# Fitting a minibinder to ribosomal protein uL10

How does a small protein cover a greasy surface that has charges along its borders? That is the problem posed by this site on bacterial large ribosomal subunit protein uL10, where helices rich in leucine, methionine and phenylalanine lie beside arginine, lysine and glutamate side chains. The structures and outcomes described here come from a structural model and have not been verified by experiment.

The target sequence is: MKRSEKEKIVEVLHEKFSRSRAMLLTDFRGLNMTATNELRSQLRGASVEYRVVKNTLISRAAEGTDMALLKEYLFGPCAVALSYEDPLAPAKILMKFCENNPALEVKAGVVEGRAVDLAGIKRLSILPSHDVLLMQFLFLMNAPSTGLVMVLSGVMRNFMGVLEAIKRQKEGDQTDN

The starting binder, with 74 residues and three helices, is: DSEKIFELAKSALEQLVAEADEISEEEKQKFIQEFIDYYQKLKKSGLSEKEKMIKLAKKAIRLQTIVIVAVISQ

Computed backbone of the complex, before any changes:
């Protein structure tokens, strides 16, 4: 690949990293063609971009963006999942895919400007997607104000459930030792 | 009735940050103020009440997600 072509790739990636709400790094070695095609299809269906990129290009493009937080994870072949609207979609799809395809490995990610390890990505994957939450809200916009209260309360309960799970895990870790 | 949605969403966000022991009180207030500032901007926008309500819901969901990510990233 010529130097001018690499510089164009870095420039394009830098722009994409800068506007992404979520960026997840994966190790895709050991996935067969059928599994890879299925993964790409699922990600495309949720508007999540998935790209195999050389680590040196990722590292250069990440400078000045939140992606730089993941430089320590840039070893071995990497592919990046990028989401521009729903920050939860890549975590949900990738974690579900890993259950049936253990060759796929999620390393870490940046979600809403913060570095998140595999354990954090797993916790985020159980939240409803933003599209689901917004559709519930829009469904109730034609309803009395009571319906809107119920939707907002339901969204809060889902998020509080994640906080409660974090608290239980911290208590278990302390007592386990 | 965008003001009603704002009040409900603000209350929900306040309850969420109150349970987020992992983030500082300064950071909790920053999240709440960001939502207030967003609503003040929408009031000046000239958008329809329906458009304001949709934008408020989207912003509230996003801020709640950011709070959860902040807790998890600690």
């Amino acid at each position: 690949m010529k130097r001018s072509e690499k510089e164009k790739i870095v420039e394009v990636l830098h722009e994409k990293f800068s506007r992404s709400r979520a960026m997840l790094l994966t190790d895709f070695r050991g996935l067969n063609m059928t599994a890879t095609n299925e993964l790409r299809s699922q990600l495309r269906g949720a508007s999540v971009e998935y790209r195999v990129v050389k680590n040196t290009l990722i590292s250069r493009a990440a400078e000045g963006t939140d992606m730089a937080l993941l430089k320590e994870y840039l070893f071995g072949p990497c592919a990046v999942a990028l989401s521009y609207e729903d920050p939860l979609a890549p975590a949900k799809i990738l974690m579900k895919f890993c259950e049936n395809n253990p060759a796929l490995e999620v390393k870490a990610g940046v979600v809403e400007g913060r570095a998140v390890d595999l354990a954090g990505i797993k916790r985020l994957s159980i939240l409803p997607s933003h599209d689901v939450l917004l559709m519930q809200f829009l469904f109730l916009m034609n309803a009395p104000s009571t319906g809107l209260v119920m939707v907002l309360s339901g969204v809060m309960r889902n998020f509080m459930g994640v906080l409660e799970a974090i608290k239980r895990q911290k208590e278990g870790d302390q007592t386990d030792n | 009735d965008s003001e009603k949605i704002f009040e409900l969403a603000k209350s929900a966000l306040e309850q969420l940050v109150a349970e987020a022991d992992e983030i500082s009180e300064e950071e909790k207030q920053k999240f709440i103020q960001e939502f207030i500032d967003y609503y003040q901007k929408l009031k000046k926008s000239g958008l329809s009440e329906k458009e304001k309500m949709i934008k408020l819901a989207k912003k509230a969901i996003r801020l709640q997600t950011i709070v959860i990510v902040a807790v998890i990233s600690q």

Each variant is made from, and compared with, the best design so far, called the parent. Mutations always refer to the binder.

## Charged contacts and helix 1

Do E19D and R62K together tend to improve or spoil binding to the target?

Prediction: They tend to spoil it badly, so the parent stays. In helix 1, Asp19 rests on the target's Met160 just as Glu19 does. In helix 3, Arg62 lies against the target's Arg21 and forms a salt bridge with its Glu112. Lys62 loses that bridge but remains near the like-charged Arg21. This uncompensated repulsion may explain the drop, although the mutations are not tested separately. A new salt bridge from the binder's Asp21 to the target's Lys167 does not rescue the variant.

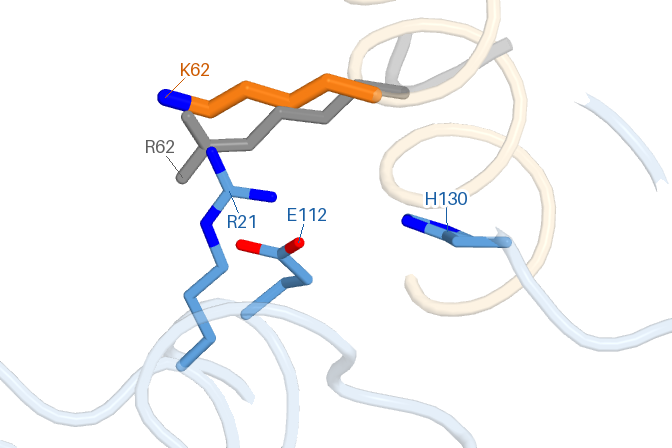
R62K is shown near Arg21, Glu112 and His130, with the old side chain in gray, the new one in orange and target residues in blue. Dashes in these pictures mark polar contacts in a single prediction; the description keeps to bonds found in a majority of the models.

Does E19K make this a weaker binder?

Prediction: Not weaker, just about equivalent, and the parent is kept. Lys19 still lies on the target's Met160, while adding a salt bridge to its Glu164 and a backbone hydrogen bond to its Lys167. Other contacts shift too, and the binder's Ile68 leaves the target's Phe159. Position 19 seems to accept either charge, perhaps because both acidic and basic partners are nearby.

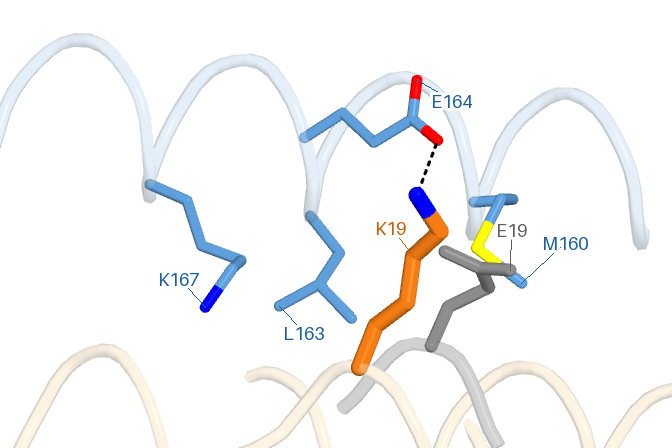
E19K is shown with the target's Met160, Leu163, Glu164 and Lys167.

Do I5F and I66K leave binding better or worse than in the parent?

Prediction: Better, and this variant becomes the parent. In helix 1, Ile5 touches the target's Phe137 and Leu148, and the larger Phe5 also reaches Leu152. In helix 3, Lys66 lies against the target's Glu112 as Ile66 does, placing a positive charge near the acid, though no salt bridge appears. Fuller hydrophobic packing and a more suitable charge could each contribute.

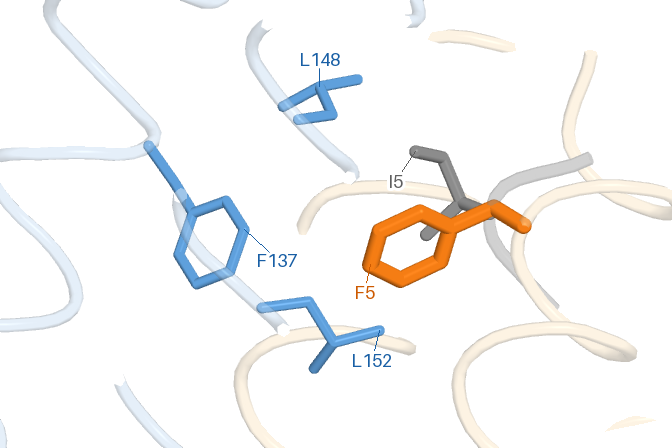
I5F is shown with the target's Phe137, Leu148 and Leu152.

Is A12M likely to hurt the interaction?

Prediction: Yes, it likely hurts a great deal, and it is discarded. Ala12 in helix 1 sits against the target's Met156. Methionine extends to Leu152 and Ser153 as well, but the binder's Phe5 loses the target's Phe137 and picks up Val149. The long side chain may be forcing the helix to sit differently, so extra contacts need not mean a better fit.

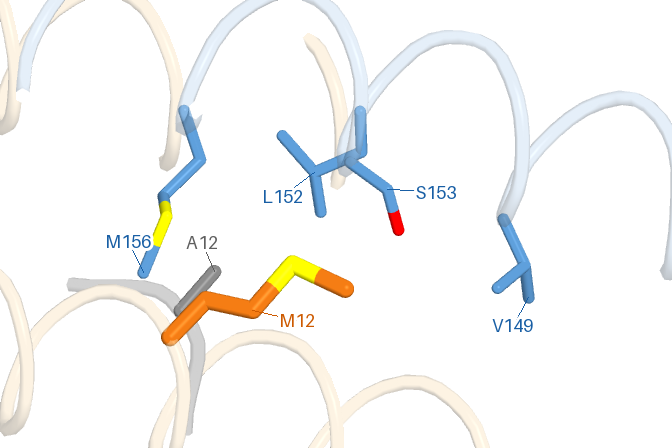
A12M is shown with the target's Val149, Leu152, Ser153 and Met156.

## Helix 3 and the outlying polar residues

How does affinity change with I61M and R62D?

Prediction: Affinity falls sharply, and the parent stands. Ile61 in helix 3 nestles against the target's His130, Leu133 and Phe137, whereas Met61 trades Phe137 for Leu134. Asp62 forms a salt bridge with the target's Arg21 and a hydrogen bond with its His130, but gives up Glu112. Those new bonds look attractive, yet losing the Glu112 bridge, as with Lys62, may matter more. The flexible methionine could also be responsible.

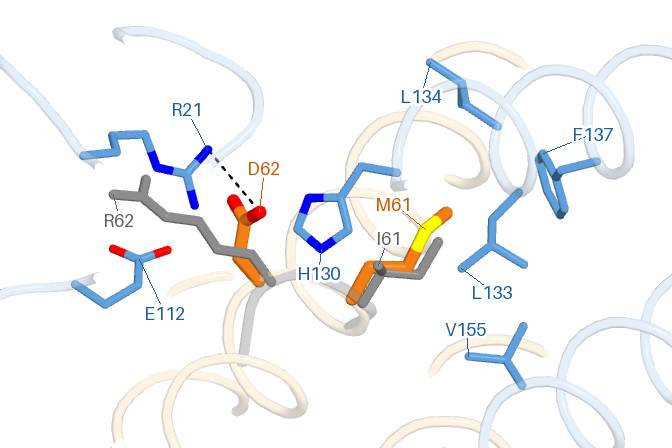
I61M and R62D are shown with target residues including Arg21, Glu112, His130, Leu133 and Phe137.

Does V69L tend to improve or spoil binding?

Prediction: It tends to spoil it severely, so valine stays. Val69 in helix 3 fits among the target's Val111, Arg114 and Leu124. Leucine keeps these neighbors and adds Glu112, while the binder's Ala70 loses its contact with Arg114. The space may be too tight for a longer side chain.

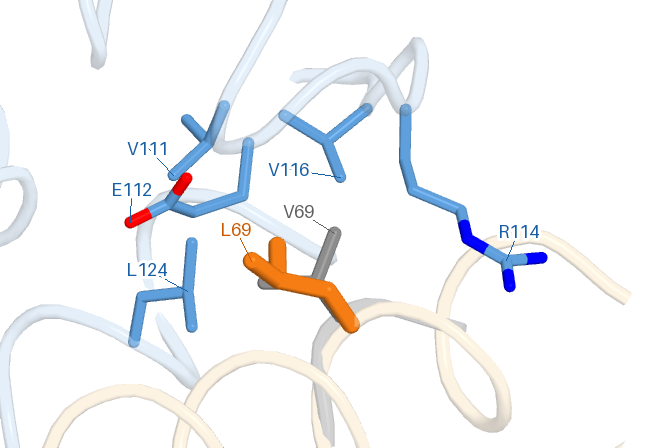
V69L is shown with the target's Val111, Glu112, Arg114, Val116 and Leu124.

Does E22D make this a weaker binder?

Prediction: No, it is roughly equivalent, and Glu22 is retained. This loop residue forms a salt bridge with the target's Lys170, and the shorter aspartate does the same. A flexible lysine can probably meet either acid.

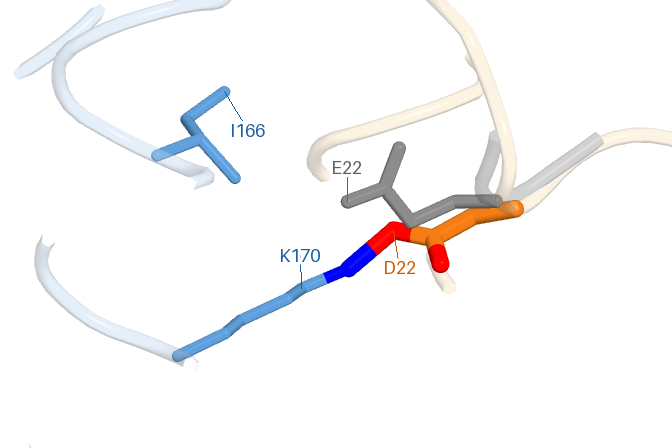
E22D is shown with the target's Ile166 and Lys170.

Does V69Q leave binding better or worse than in the parent?

Prediction: Much worse, and it is not carried forward. The model cannot place this variant on the target with confidence, so there are no new contacts to interpret. Glutamine is longer than valine and is polar, and either property could be unwelcome beside the target's Val111 and Leu124.

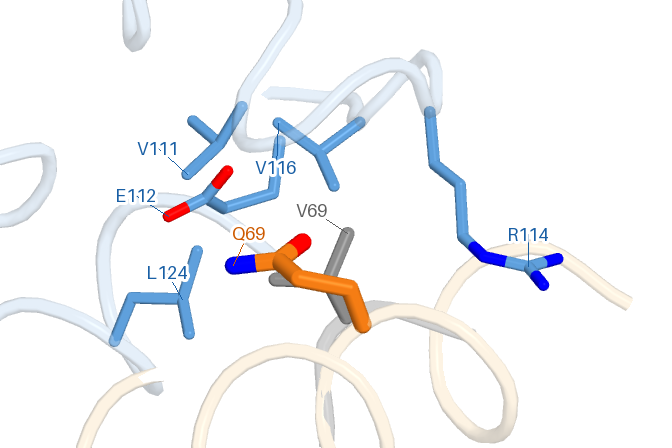
V69Q is shown with the target's Val111, Glu112, Arg114, Val116 and Leu124.

Are K30G and K50R likely to hurt the interaction?

Prediction: No, it probably stays about the same, and the parent is unchanged. Position 30 in helix 2 has no lasting contact with the target as either lysine or glycine. Lys50 in helix 3 leans on the target's Met141, while Arg50 only grazes Met141 and Asn142. Both positions appear peripheral.

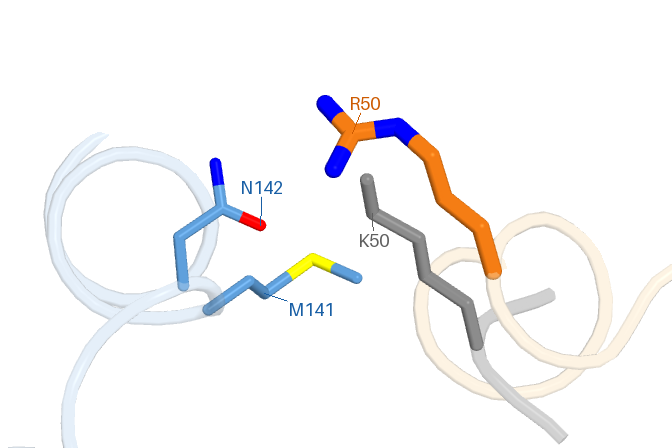
K50R is shown with the target's Met141 and Asn142.

How does affinity change with V69I?

Prediction: Affinity falls steeply, so Val69 remains. Like leucine, isoleucine keeps the target's Val111, Arg114 and Leu124 and adds Glu112. Farther away, the binder's Leu16 loses the target's Leu163. Isoleucine shares valine's branching and hydrophobicity, which points to size as the problem: leucine, glutamine and isoleucine are all larger than valine.

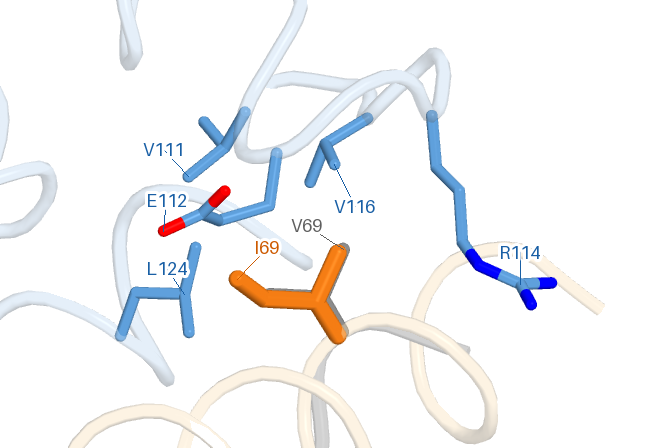
V69I is shown with the target's Val111, Glu112, Arg114, Val116 and Leu124.

## The surface around the target's Phe159 and His130

Does Q64F tend to improve or spoil binding?

Prediction: It tends to improve it, and this variant is the new parent. Gln64 in helix 3 lies against the target's Phe159. Phenylalanine keeps that contact and spreads onto Val155 and Met156. Since this mutation is made alone, the gain belongs to it, probably because an aromatic ring covers this nonpolar patch better than a polar amide does.

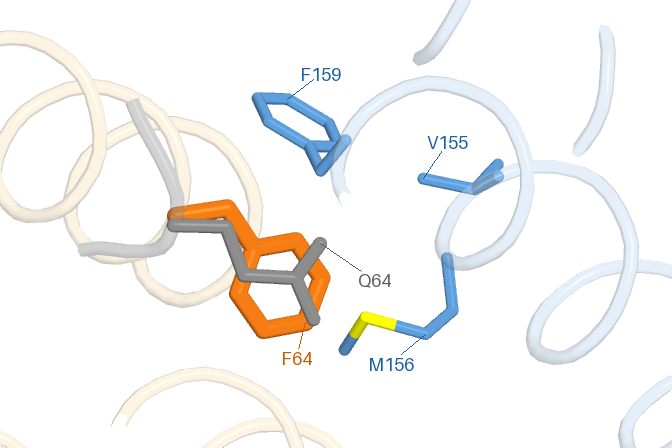
Q64F is shown with the target's Val155, Met156 and Phe159.

Do I61K and F64L make this a weaker binder?

Prediction: Yes, a far weaker one, and both are dropped. Lys61 leaves the target's Phe137 and forms hydrogen bonds with its His130 and the backbone of Pro128, while the binder's Thr65 loses its own hydrogen bond to His130. Leu64 holds the target's Phe159 but no longer reaches Val155 or Met156. A charge in greasy surroundings and reduced coverage are both plausible costs.

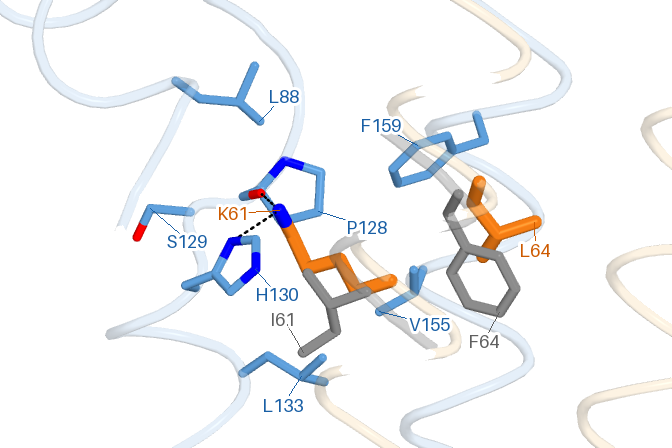
I61K and F64L are shown with target residues including Pro128, His130, Leu133, Val155 and Phe159.

Do A57G, I68K and A70R leave binding better or worse than in the parent?

Prediction: Far worse, so the parent stays. In its helix 3, Ala57 meets the target's Phe137, Ile68 meets Phe159, Val162 and Leu163, and Ala70 meets Arg114. The variant has no reliable modelled placement, leaving only general chemistry as a guide. Glycine can loosen a helix, Lys68 would bring charge to a hydrophobic patch, and Arg70 could repel the target's Arg114.

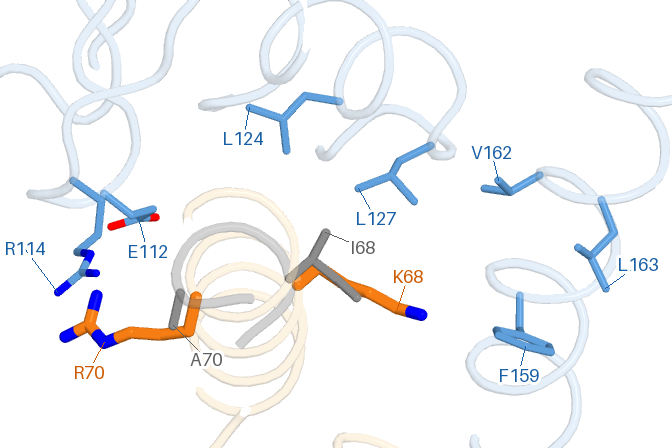
I68K and A70R are shown with target residues including Arg114, Phe159, Val162 and Leu163.

Are A12S, A60L and I68V likely to hurt the interaction?

Prediction: No, they should actually help, and all are carried into the new parent. Ala12 only brushes the target's Met156, and the similarly small Ser12 brushes Leu152 too. In helix 3, Ala60 has no persistent target contact, whereas Leu60 lightly touches Phe137 and Leu152. Val68 keeps the contacts of Ile68 with the target's Phe159, Val162 and Leu163. The salt bridge from the binder's Asp21 to the target's Lys167 appears again, and some packing is lost elsewhere. These modest shifts do not clearly explain the gain or single out any mutation.

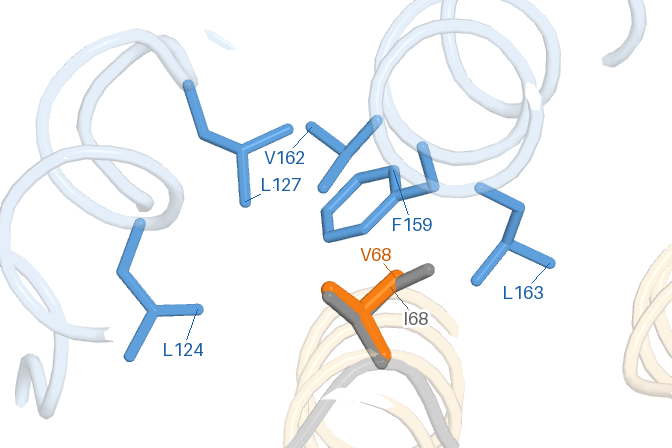
I68V is shown with the target's Leu124, Leu127, Phe159, Val162 and Leu163.

How does affinity change with F31L, I61F and A70L?

Prediction: Affinity falls a long way, and the parent is kept. Phe31 in helix 2 skims the target's Arg114, a contact Leu31 lacks, while Leu70 rests on Arg114 as alanine does. Phe61 keeps the target's His130 and Leu133 but exchanges Leu134 and Phe137 for Val155. The binder's Glu22 also loses its salt bridge to the target's Lys170. The bulky ring may shift helix 3, though the other mutations could share the blame.

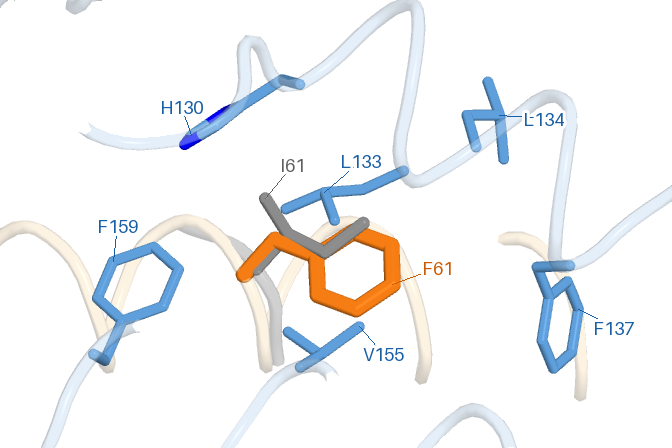
I61F is shown with the target's His130, Leu133, Leu134, Phe137, Val155 and Phe159.

## The interface as a whole

The best design carries I5F, A12S, A60L, Q64F, I66K and I68V. It is predicted to bind far better than the starting binder, with a confidently modelled interface.

Its sequence is: DSEKFFELAKSSLEQLVAEADEISEEEKQKFIQEFIDYYQKLKKSGLSEKEKMIKLAKKLIRLFTKVVVAVISQ

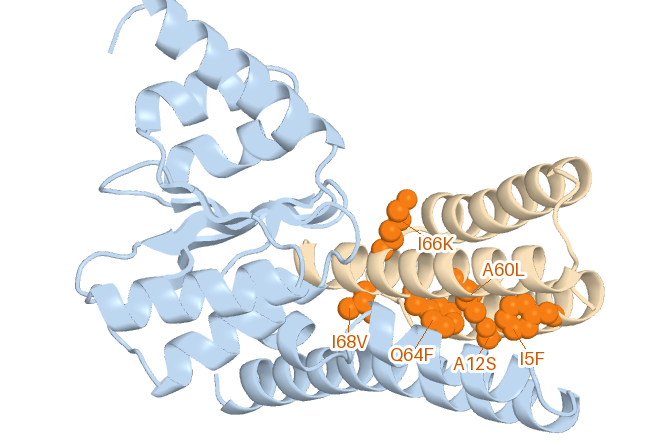
The whole final complex is shown with the target in pale blue, the binder in pale orange and the side chains that differ from the start as orange spheres.

The predictions favor a hydrophobic face on binder helices 1 and 3, sized position by position. The clearest lessons are an aromatic ring at 64, covering the target's Val155, Met156 and Phe159, and valine at 69, where every larger replacement tried is predicted to do much worse. A small residue suits position 12. With less direct support, the predictions favor Phe5 against the target's Phe137, Leu148 and Leu152, a branched nonpolar residue at 68, and Ile61. Every replacement at 61 loses the target's Phe137, though none is tested alone.

Among the binder's polar residues, they favor keeping Arg62 paired with the target's Glu112, and the best design also retains the hydrogen bond from Thr65 to the target's His130. Either acid serves at 22, and position 19 tolerates glutamate or lysine. They argue against added bulk at 12 or 69 and, more tentatively, against lysine at 61 or 68 or a large side chain at 70.